Mutating a nanobody against a bacterial family 51 glycosyl transferase

The surface covered by this nanobody centred on a helix in which acidic side chains alternated with nonpolar ones. It extended into the loop after that helix and across a neighbouring stretch bearing a tyrosine, a proline and an arginine. The target was a bacterial protein containing a glycosyl transferase family 51 domain.

Target sequence: MVVHSPYIWEILMQVPIKIQWEQLCDSVEKLELEIAQTDFPIPTPQMCKLLIVGEDHRFYEHLGVDLFALCRALWKTVFCGVRQGGSTIAMQFVRAVTGRYEKTWRRKFIEIFFAVRLTRYIPKDRLPILYLWIAYYGWGMNNFRQACTRLRINPKSINVFEAAKLVARLKYPEPGECGSEHLEKIQRRGRHLITLANTMSESLKSYGEIQNETF

Starting nanobody: EVQLVESGGGLVQAGDSLRLSCTASGRVFDFGYMAWFRQAPGKEREFVSVIRVSPERIDYADSVRGRFSISADSAKNTVYLQMNSLKPEDTAVYYCAVKFGIRPYRLRNPEYYQHWGQGTQVTVSS

This is the structural model for those sequences.
Amino acid sequence: MVVHSPYIWEILMQVPIKIQWEQLCDSVEKLELEIAQTDFPIPTPQMCKLLIVGEDHRFYEHLGVDLFALCRALWKTVFCGVRQGGSTIAMQFVRAVTGRYEKTWRRKFIEIFFAVRLTRYIPKDRLPILYLWIAYYGWGMNNFRQACTRLRINPKSINVFEAAKLVARLKYPEPGECGSEHLEKIQRRGRHLITLANTMSESLKSYGEIQNETF
Amino acid sequence: EVQLVESGGGLVQAGDSLRLSCTASGRVFDFGYMAWFRQAPGKEREFVSVIRVSPERIDYADSVRGRFSISADSAKNTVYLQMNSLKPEDTAVYYCAVKFGIRPYRLRNPEYYQHWGQGTQVTVSS
């Protein structure tokens, strides 16, 4: 290679994708072990539903496809200037577990690849729990336990309004000095999430799938 | 703390059937793989079978495929090993184990399992 750009050498010396995948798997293993051993309440199905309606309303529709075909389609979208859609819950989880937030196409591609691969191995009804457990809710709230503690929420008895405000903080993380304007954004988002979840519940009642759960 | 309790071992004659149970504490069926291993006297611990409920993934050692059947009851936090057509070679202490994580290629290797039961003796007389 005649080109001696330091960026080319950095790319060649980067950790192989296979090793990055193994590191992600190790992190997921540790997370699953932590949740299995703790007595601290996990996010409720209600909270998971609020997450799904707000962040990834087609969460149960997208399933395992050919990863290379999907990545090729997404690359065409990026290079053709088409606006990228919102991140799936799986993509947000990969970002949270890896701690990688660089604004590069390579990082985004790896995130998508890992998210698609993860959905083949993690039950769909468990991935929201894993994400909510480690998500960033704001200053001093780097996970679900810290968020409940700081906001003085009893995790054993979280009501729909408390759950909605927690999920709303995923879009509007609470700053250390939270003004009334930012708090109002969180509250508006929370009310919107409840409305979306109720609409989805009413639709699903006609199919008989969610008869035991009401918002 | 995940804890595992095996039961259902005993003495049987060749050709008989036996059903082992393993009851787990904690949220094992939410995230874990549950497996059976066995150890005959003087031998190394060997893989028997493994199950993950969702997505469903079941595997058997070649020596027991077709004779043993693994299943789970999530409501009871219990995994079963139905052992049919037992042979004297099946005599061993049977252990229940749990592995967390998502790697399917580590399922047969006992060193990657984080939690183990105390074992139950199965003896098959000729």

Residues are numbered sequentially along each chain, without an antibody numbering scheme. Every structure and every statement about binding here came from computation, and none from measurement. Each candidate was built on the best design so far, called the template, and compared with it.

1. With asparagine in place of Phe31 and isoleucine in place of Arg52, predicted binding was far weaker. In the starting nanobody, Phe31 of CDR1 had rested against the target's Glu32, Ile35, Arg126 and Leu130, while Arg52 of CDR2 had hydrogen-bonded to the backbone of target Tyr121. The candidate could not be placed reliably on the target, so there were no new contacts to examine. Losing the ring, the hydrogen bond or both may have been responsible. The starting design remained the template.

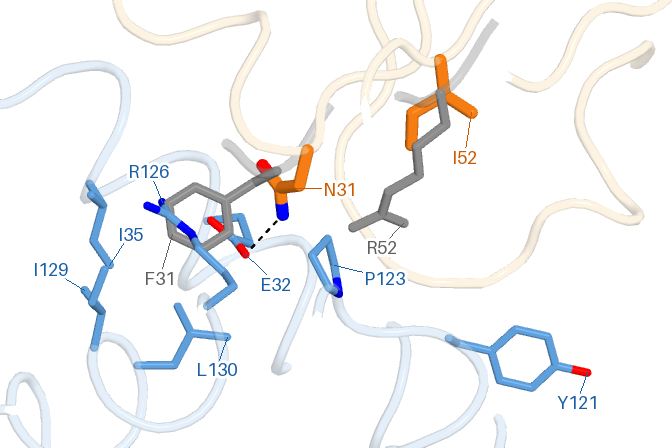
Asparagine in place of Phe31 and isoleucine in place of Arg52, with old side chains in gray, new ones in orange and target residues, including Glu32, Ile35, Tyr121 and Arg126, in blue. Dashes in these pictures mark polar contacts in a single prediction; the text follows the consensus of the predictions, so the two can differ.

2. Tyrosine in place of Asp30, together with leucine in place of Met34, gave a better predicted binder. Asp30 in CDR1 had formed a salt bridge with the target's Arg126. Tyr30 gave up that charge pair but lay against target Ile42, Ile129 and Phe215, and its main chain hydrogen-bonded to Arg126. A ring plausibly suited these nonpolar neighbours better than a short acid did. Position 34 made no lasting target contact with either side chain, although an indirect contribution could not be excluded. Both mutations entered the template.

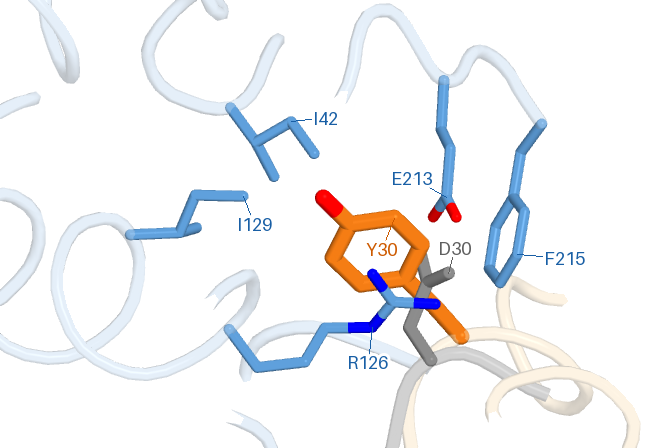
Tyrosine in place of Asp30, shown with target Ile42, Arg126, Ile129 and Phe215.

3. Serine in place of Phe31 and asparagine in place of Ser54 lowered predicted affinity. Ser31 gained a hydrogen bond to the target's Glu32 but no longer reached Ile35 or Leu130. In CDR2, Ser54 had hydrogen-bonded to target Arg126 and Glu213, whereas Asn54 offered only a main-chain bond to Arg126. Both positions thus gave something up, and the new polar contact apparently did not compensate. The template was kept.

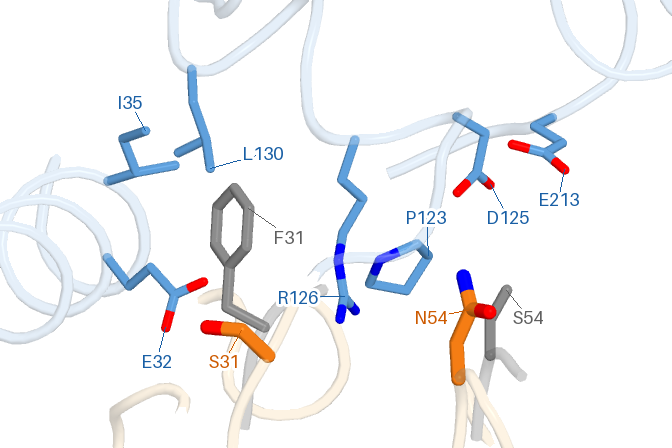
Serine in place of Phe31 and asparagine in place of Ser54, with target Glu32, Ile35, Arg126, Leu130 and Glu213.

4. Predicted binding improved with isoleucine in place of Phe100 and phenylalanine in place of Ile102, both in CDR3. Ile100 touched the same target residues as the ring it replaced: Glu32, Leu33 and Ala36. Phe102 retained its predecessor's contacts with target Cys25, Val28, Tyr121 and Ile122, lost Trp21, and added Glu29, Glu32 and Leu118. Its main chain also hydrogen-bonded to both glutamates, while the nanobody's Gly101 lost its bond to Glu32. The larger side chain probably filled this mostly nonpolar hollow more fully, but neither mutation was tested alone. The pair was carried forward.

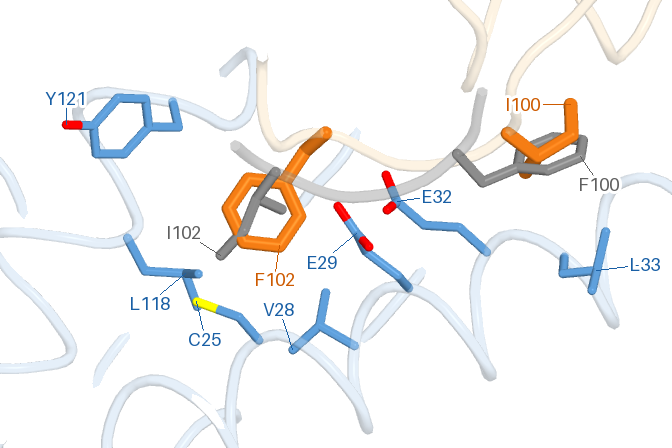
Phenylalanine in place of Ile102 and isoleucine in place of Phe100, among target Cys25, Val28, Glu32, Leu33, Leu118 and Tyr121.

5. A candidate with glutamine in place of Phe31 and threonine in place of Ser54 was a much poorer predicted binder. Gln31 hydrogen-bonded to the side chain and backbone of the target's Glu32 and still touched Ala36, but the ring's contacts with Ile35 and Leu130 disappeared. Thr54 leaned on target Pro123, which Ser54 had only grazed in this template. The nanobody's Tyr30 and Phe102 each lost a main-chain hydrogen bond as well. Added polar bonds again seemed a poor exchange for nonpolar packing, and neither mutation was kept.

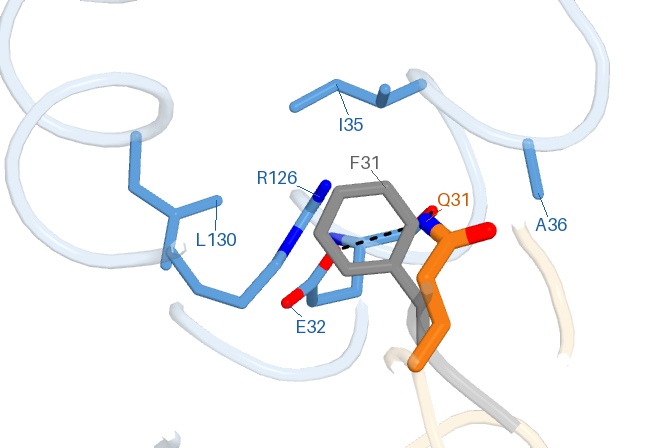
Glutamine in place of Phe31, beside target Glu32, Ile35, Ala36 and Leu130.

6. Tyrosine in place of Ser54 and threonine in place of Gly101 sharply reduced predicted binding. Each made more contact than the residue it replaced: Tyr54 rested on the target's Pro123, and Thr101 pressed against and hydrogen-bonded to Glu29. However, the nanobody's Ile100 came away from target Ala36, and Tyr30 and Phe102 lost main-chain bonds to Arg126 and Glu32, respectively. Glycine takes little room and permits unusual backbone angles, so replacing it may have disturbed its CDR3 neighbours, though the tyrosine could also have contributed. The template stood.

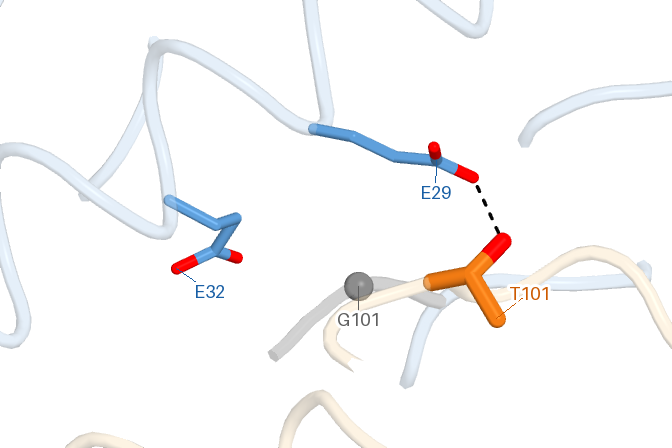
Threonine in place of Gly101, next to target Glu29 and Glu32.

7. Predicted affinity was lower with leucine in place of Pro55 and lysine in place of Arg103. Leu55 in CDR2 sat against the target's Pro123, as the proline had. Arg103 in CDR3 had formed salt bridges with target Glu22, Asp26 and Glu29, and Lys103 kept only the one to Glu22. Arginine's broad guanidinium group can engage several acids at once, which may explain why conserving the charge was not enough. An effect of losing the rigid proline remained possible. Both mutations were discarded.

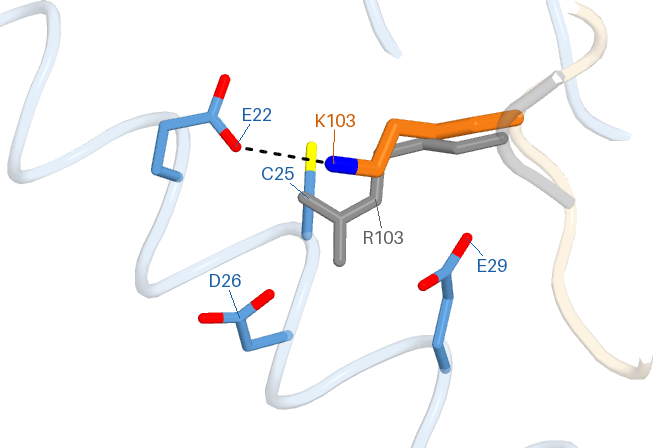
Lysine in place of Arg103, with target Glu22, Cys25, Asp26 and Glu29.

8. Histidine in place of Tyr30, combined with leucine in place of Ile100, made predicted binding much weaker. His30 kept the main-chain bond to the target's Arg126, replaced the tyrosine's packing against that residue with another hydrogen bond, and touched Phe215. Leu100 held on to target Leu33 and Ala36 but lost Glu32. A smaller, more polar ring and a differently branched side chain may each have fitted less well, but these modest contact changes did not account for so large a drop. The template was unchanged.

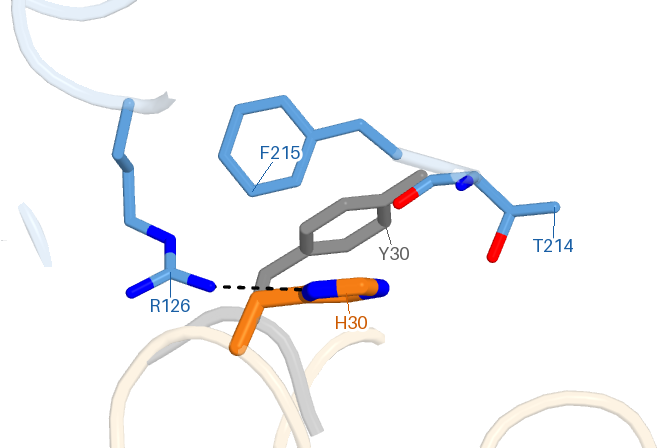
Histidine in place of Tyr30, near target Arg126, Thr214 and Phe215.

9. Serine in place of Phe31, this time alone, produced a poorer predicted binder. Of the ring's target partners, Glu32, Ile35, Ala36 and Leu130, the serine reached only Glu32. The nanobody's Phe102 also lost its packing and hydrogen bond with that glutamate. As a single mutation, this showed that position 31 mattered in its own right, probably because a large nonpolar side chain covered the patch and helped seat CDR3. Phe31 stayed in the template.

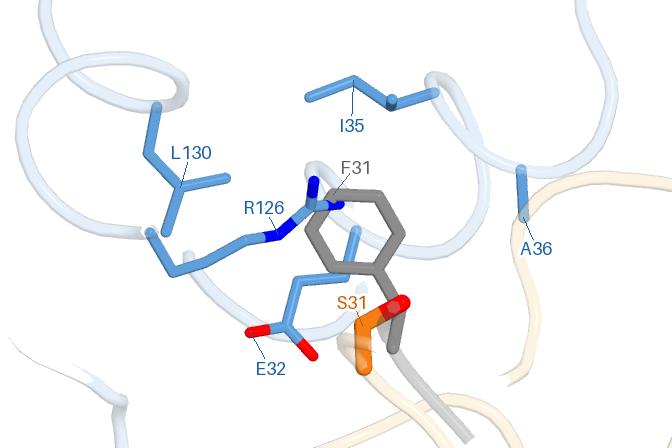
Serine in place of Phe31, facing target Glu32, Ile35, Ala36 and Leu130.

10. With arginine in place of Phe31 and histidine in place of Phe102, predicted affinity fell steeply. No trustworthy model of the complex emerged. In the template, these two rings had covered the nonpolar patches around the target's Ile35 and Leu130 and around Val28, Leu118 and Ile122. Burying charged or polar groups there would be expected to be costly, although the effects of the two mutations could not be separated. Neither was retained.

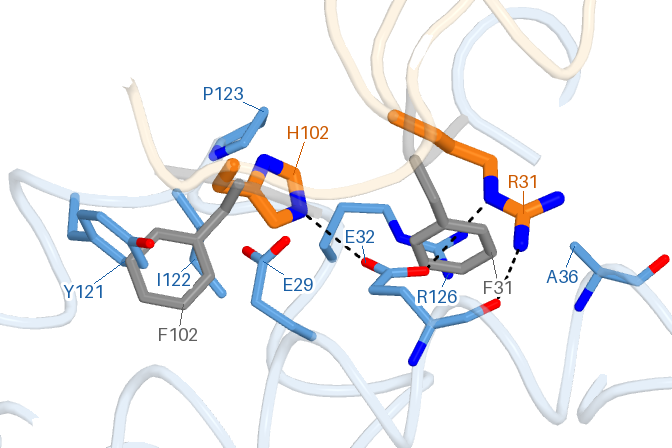
Histidine in place of Phe102 and arginine in place of Phe31, with target Glu29, Glu32, Tyr121, Ile122 and Arg126.

11. Glutamate in place of Tyr105 raised predicted affinity. This CDR3 position had no persistent target contact in either the template or the candidate. The tyrosine's original hydrogen bond to target Glu22 had already vanished in candidate 2. The only gain was distant, where the nanobody's Tyr30 again touched target Ile129. The contacts therefore offered no clear explanation, and any influence on loop shape was conjecture. This candidate became the template.

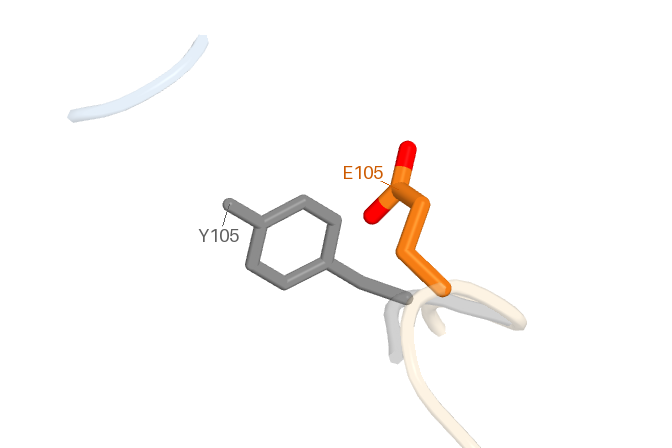
Glutamate in place of Tyr105, with no target residue close enough to be drawn.

12. Predicted binding was weaker with valine in place of Ser54. Both side chains merely brushed the target's Pro123 and Arg126, and the nanobody's Arg27 even gained a contact with target Ala36, so the contacts did not explain the decline. A small polar residue may simply have suited this edge of CDR2, where every replacement tried had been bulkier than serine. Ser54 was retained.

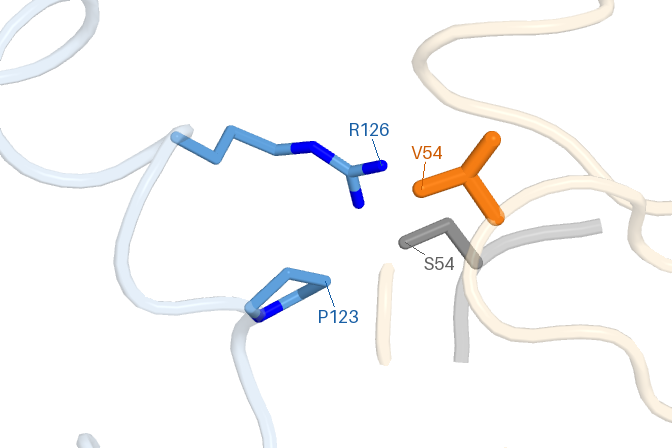
Valine in place of Ser54, beside target Pro123 and Arg126.

13. Threonine in place of Gly26 and phenylalanine in place of Ser54 reduced predicted binding. In CDR1, Gly26 had skimmed the target's Ala36, and Thr26 was just as marginally in touch with Thr214 and Phe215. Phe54, despite its size, made no firmer contact with target Pro123 or Arg126 than serine had. Meanwhile, the nanobody's Tyr30 left target Ile42, and Arg103 lost its salt bridge to Glu22. Extra bulk at the rim seemed to unsettle established contacts, and the template was kept.

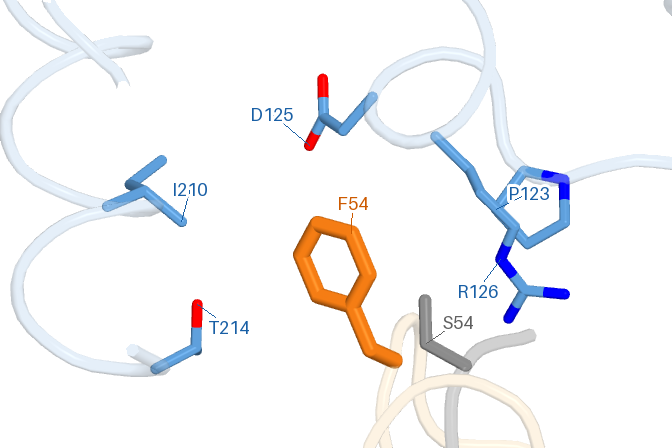
Phenylalanine in place of Ser54, with target Pro123, Asp125, Arg126 and Thr214.

14. Tyrosine in place of Arg27 and methionine in place of Tyr30 yielded a far poorer predicted binder. Arg27 in CDR1 had hydrogen-bonded to the target's backbone at Ile35, Ala36, Thr38 and Phe40 and had lain against Ile42. Tyr27 only packed against target Leu33 and Ala36, and Met30 found no stable partner. The nanobody shifted on the target, with Phe31 leaving target Ile35 and Leu130 and Lys99 losing its salt bridge to Glu29. The two original residues had probably anchored CDR1 together, and both were kept.

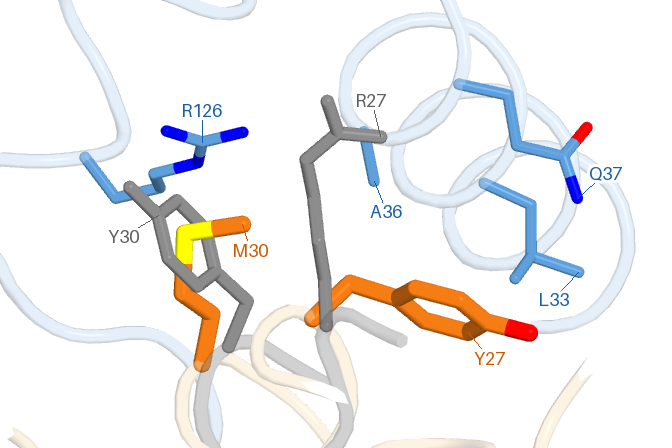
Tyrosine in place of Arg27 and methionine in place of Tyr30, with the old nanobody laid onto the new pose and target Leu33, Ala36, Gln37 and Arg126 drawn.

The best design overall was candidate 11, a far better predicted binder than the starting nanobody, with a confidently modelled interface. It carried the mutations Tyr30, Leu34, Ile100, Phe102 and Glu105.

Final nanobody: EVQLVESGGGLVQAGDSLRLSCTASGRVFYFGYLAWFRQAPGKEREFVSVIRVSPERIDYADSVRGRFSISADSAKNTVYLQMNSLKPEDTAVYYCAVKIGFRPERLRNPEYYQHWGQGTQVTVSS

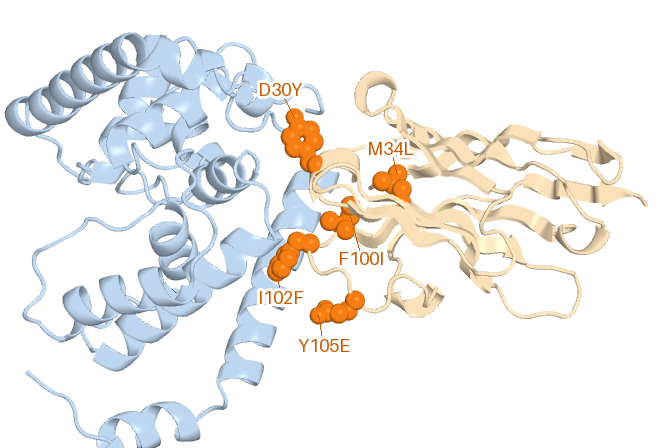
The whole final complex, with the target in pale blue, the nanobody in pale orange and the side chains that differ from the start as orange spheres.

The predictions favored a binder that met this target with CDR1 and CDR3. In CDR1, that meant an arginine at 27 to bond with the target backbone at the end of the helix, a tyrosine at 30 against Ile42, Arg126 and Ile129, and a phenylalanine at 31 over Ile35 and Leu130. In CDR3, it meant isoleucine at 100 against target Leu33 and Ala36, phenylalanine at 102 between the helix and Tyr121, and Lys99 and Arg103 to answer the acidic side chains, with the arginine spanning Glu22, Asp26 and Glu29. Glutamate at 105 was favored without an evident contact. Of these preferences, only those at 31 and 105 were isolated by single mutations.

The predictions argued against polar replacements for the rings at 30, 31 and 102, even where hydrogen bonds were gained, and against anything bulkier than serine at 54. More tentatively, since they were only changed in pairs, they favored leaving the nanobody's Gly26, Pro55 and Gly101 alone.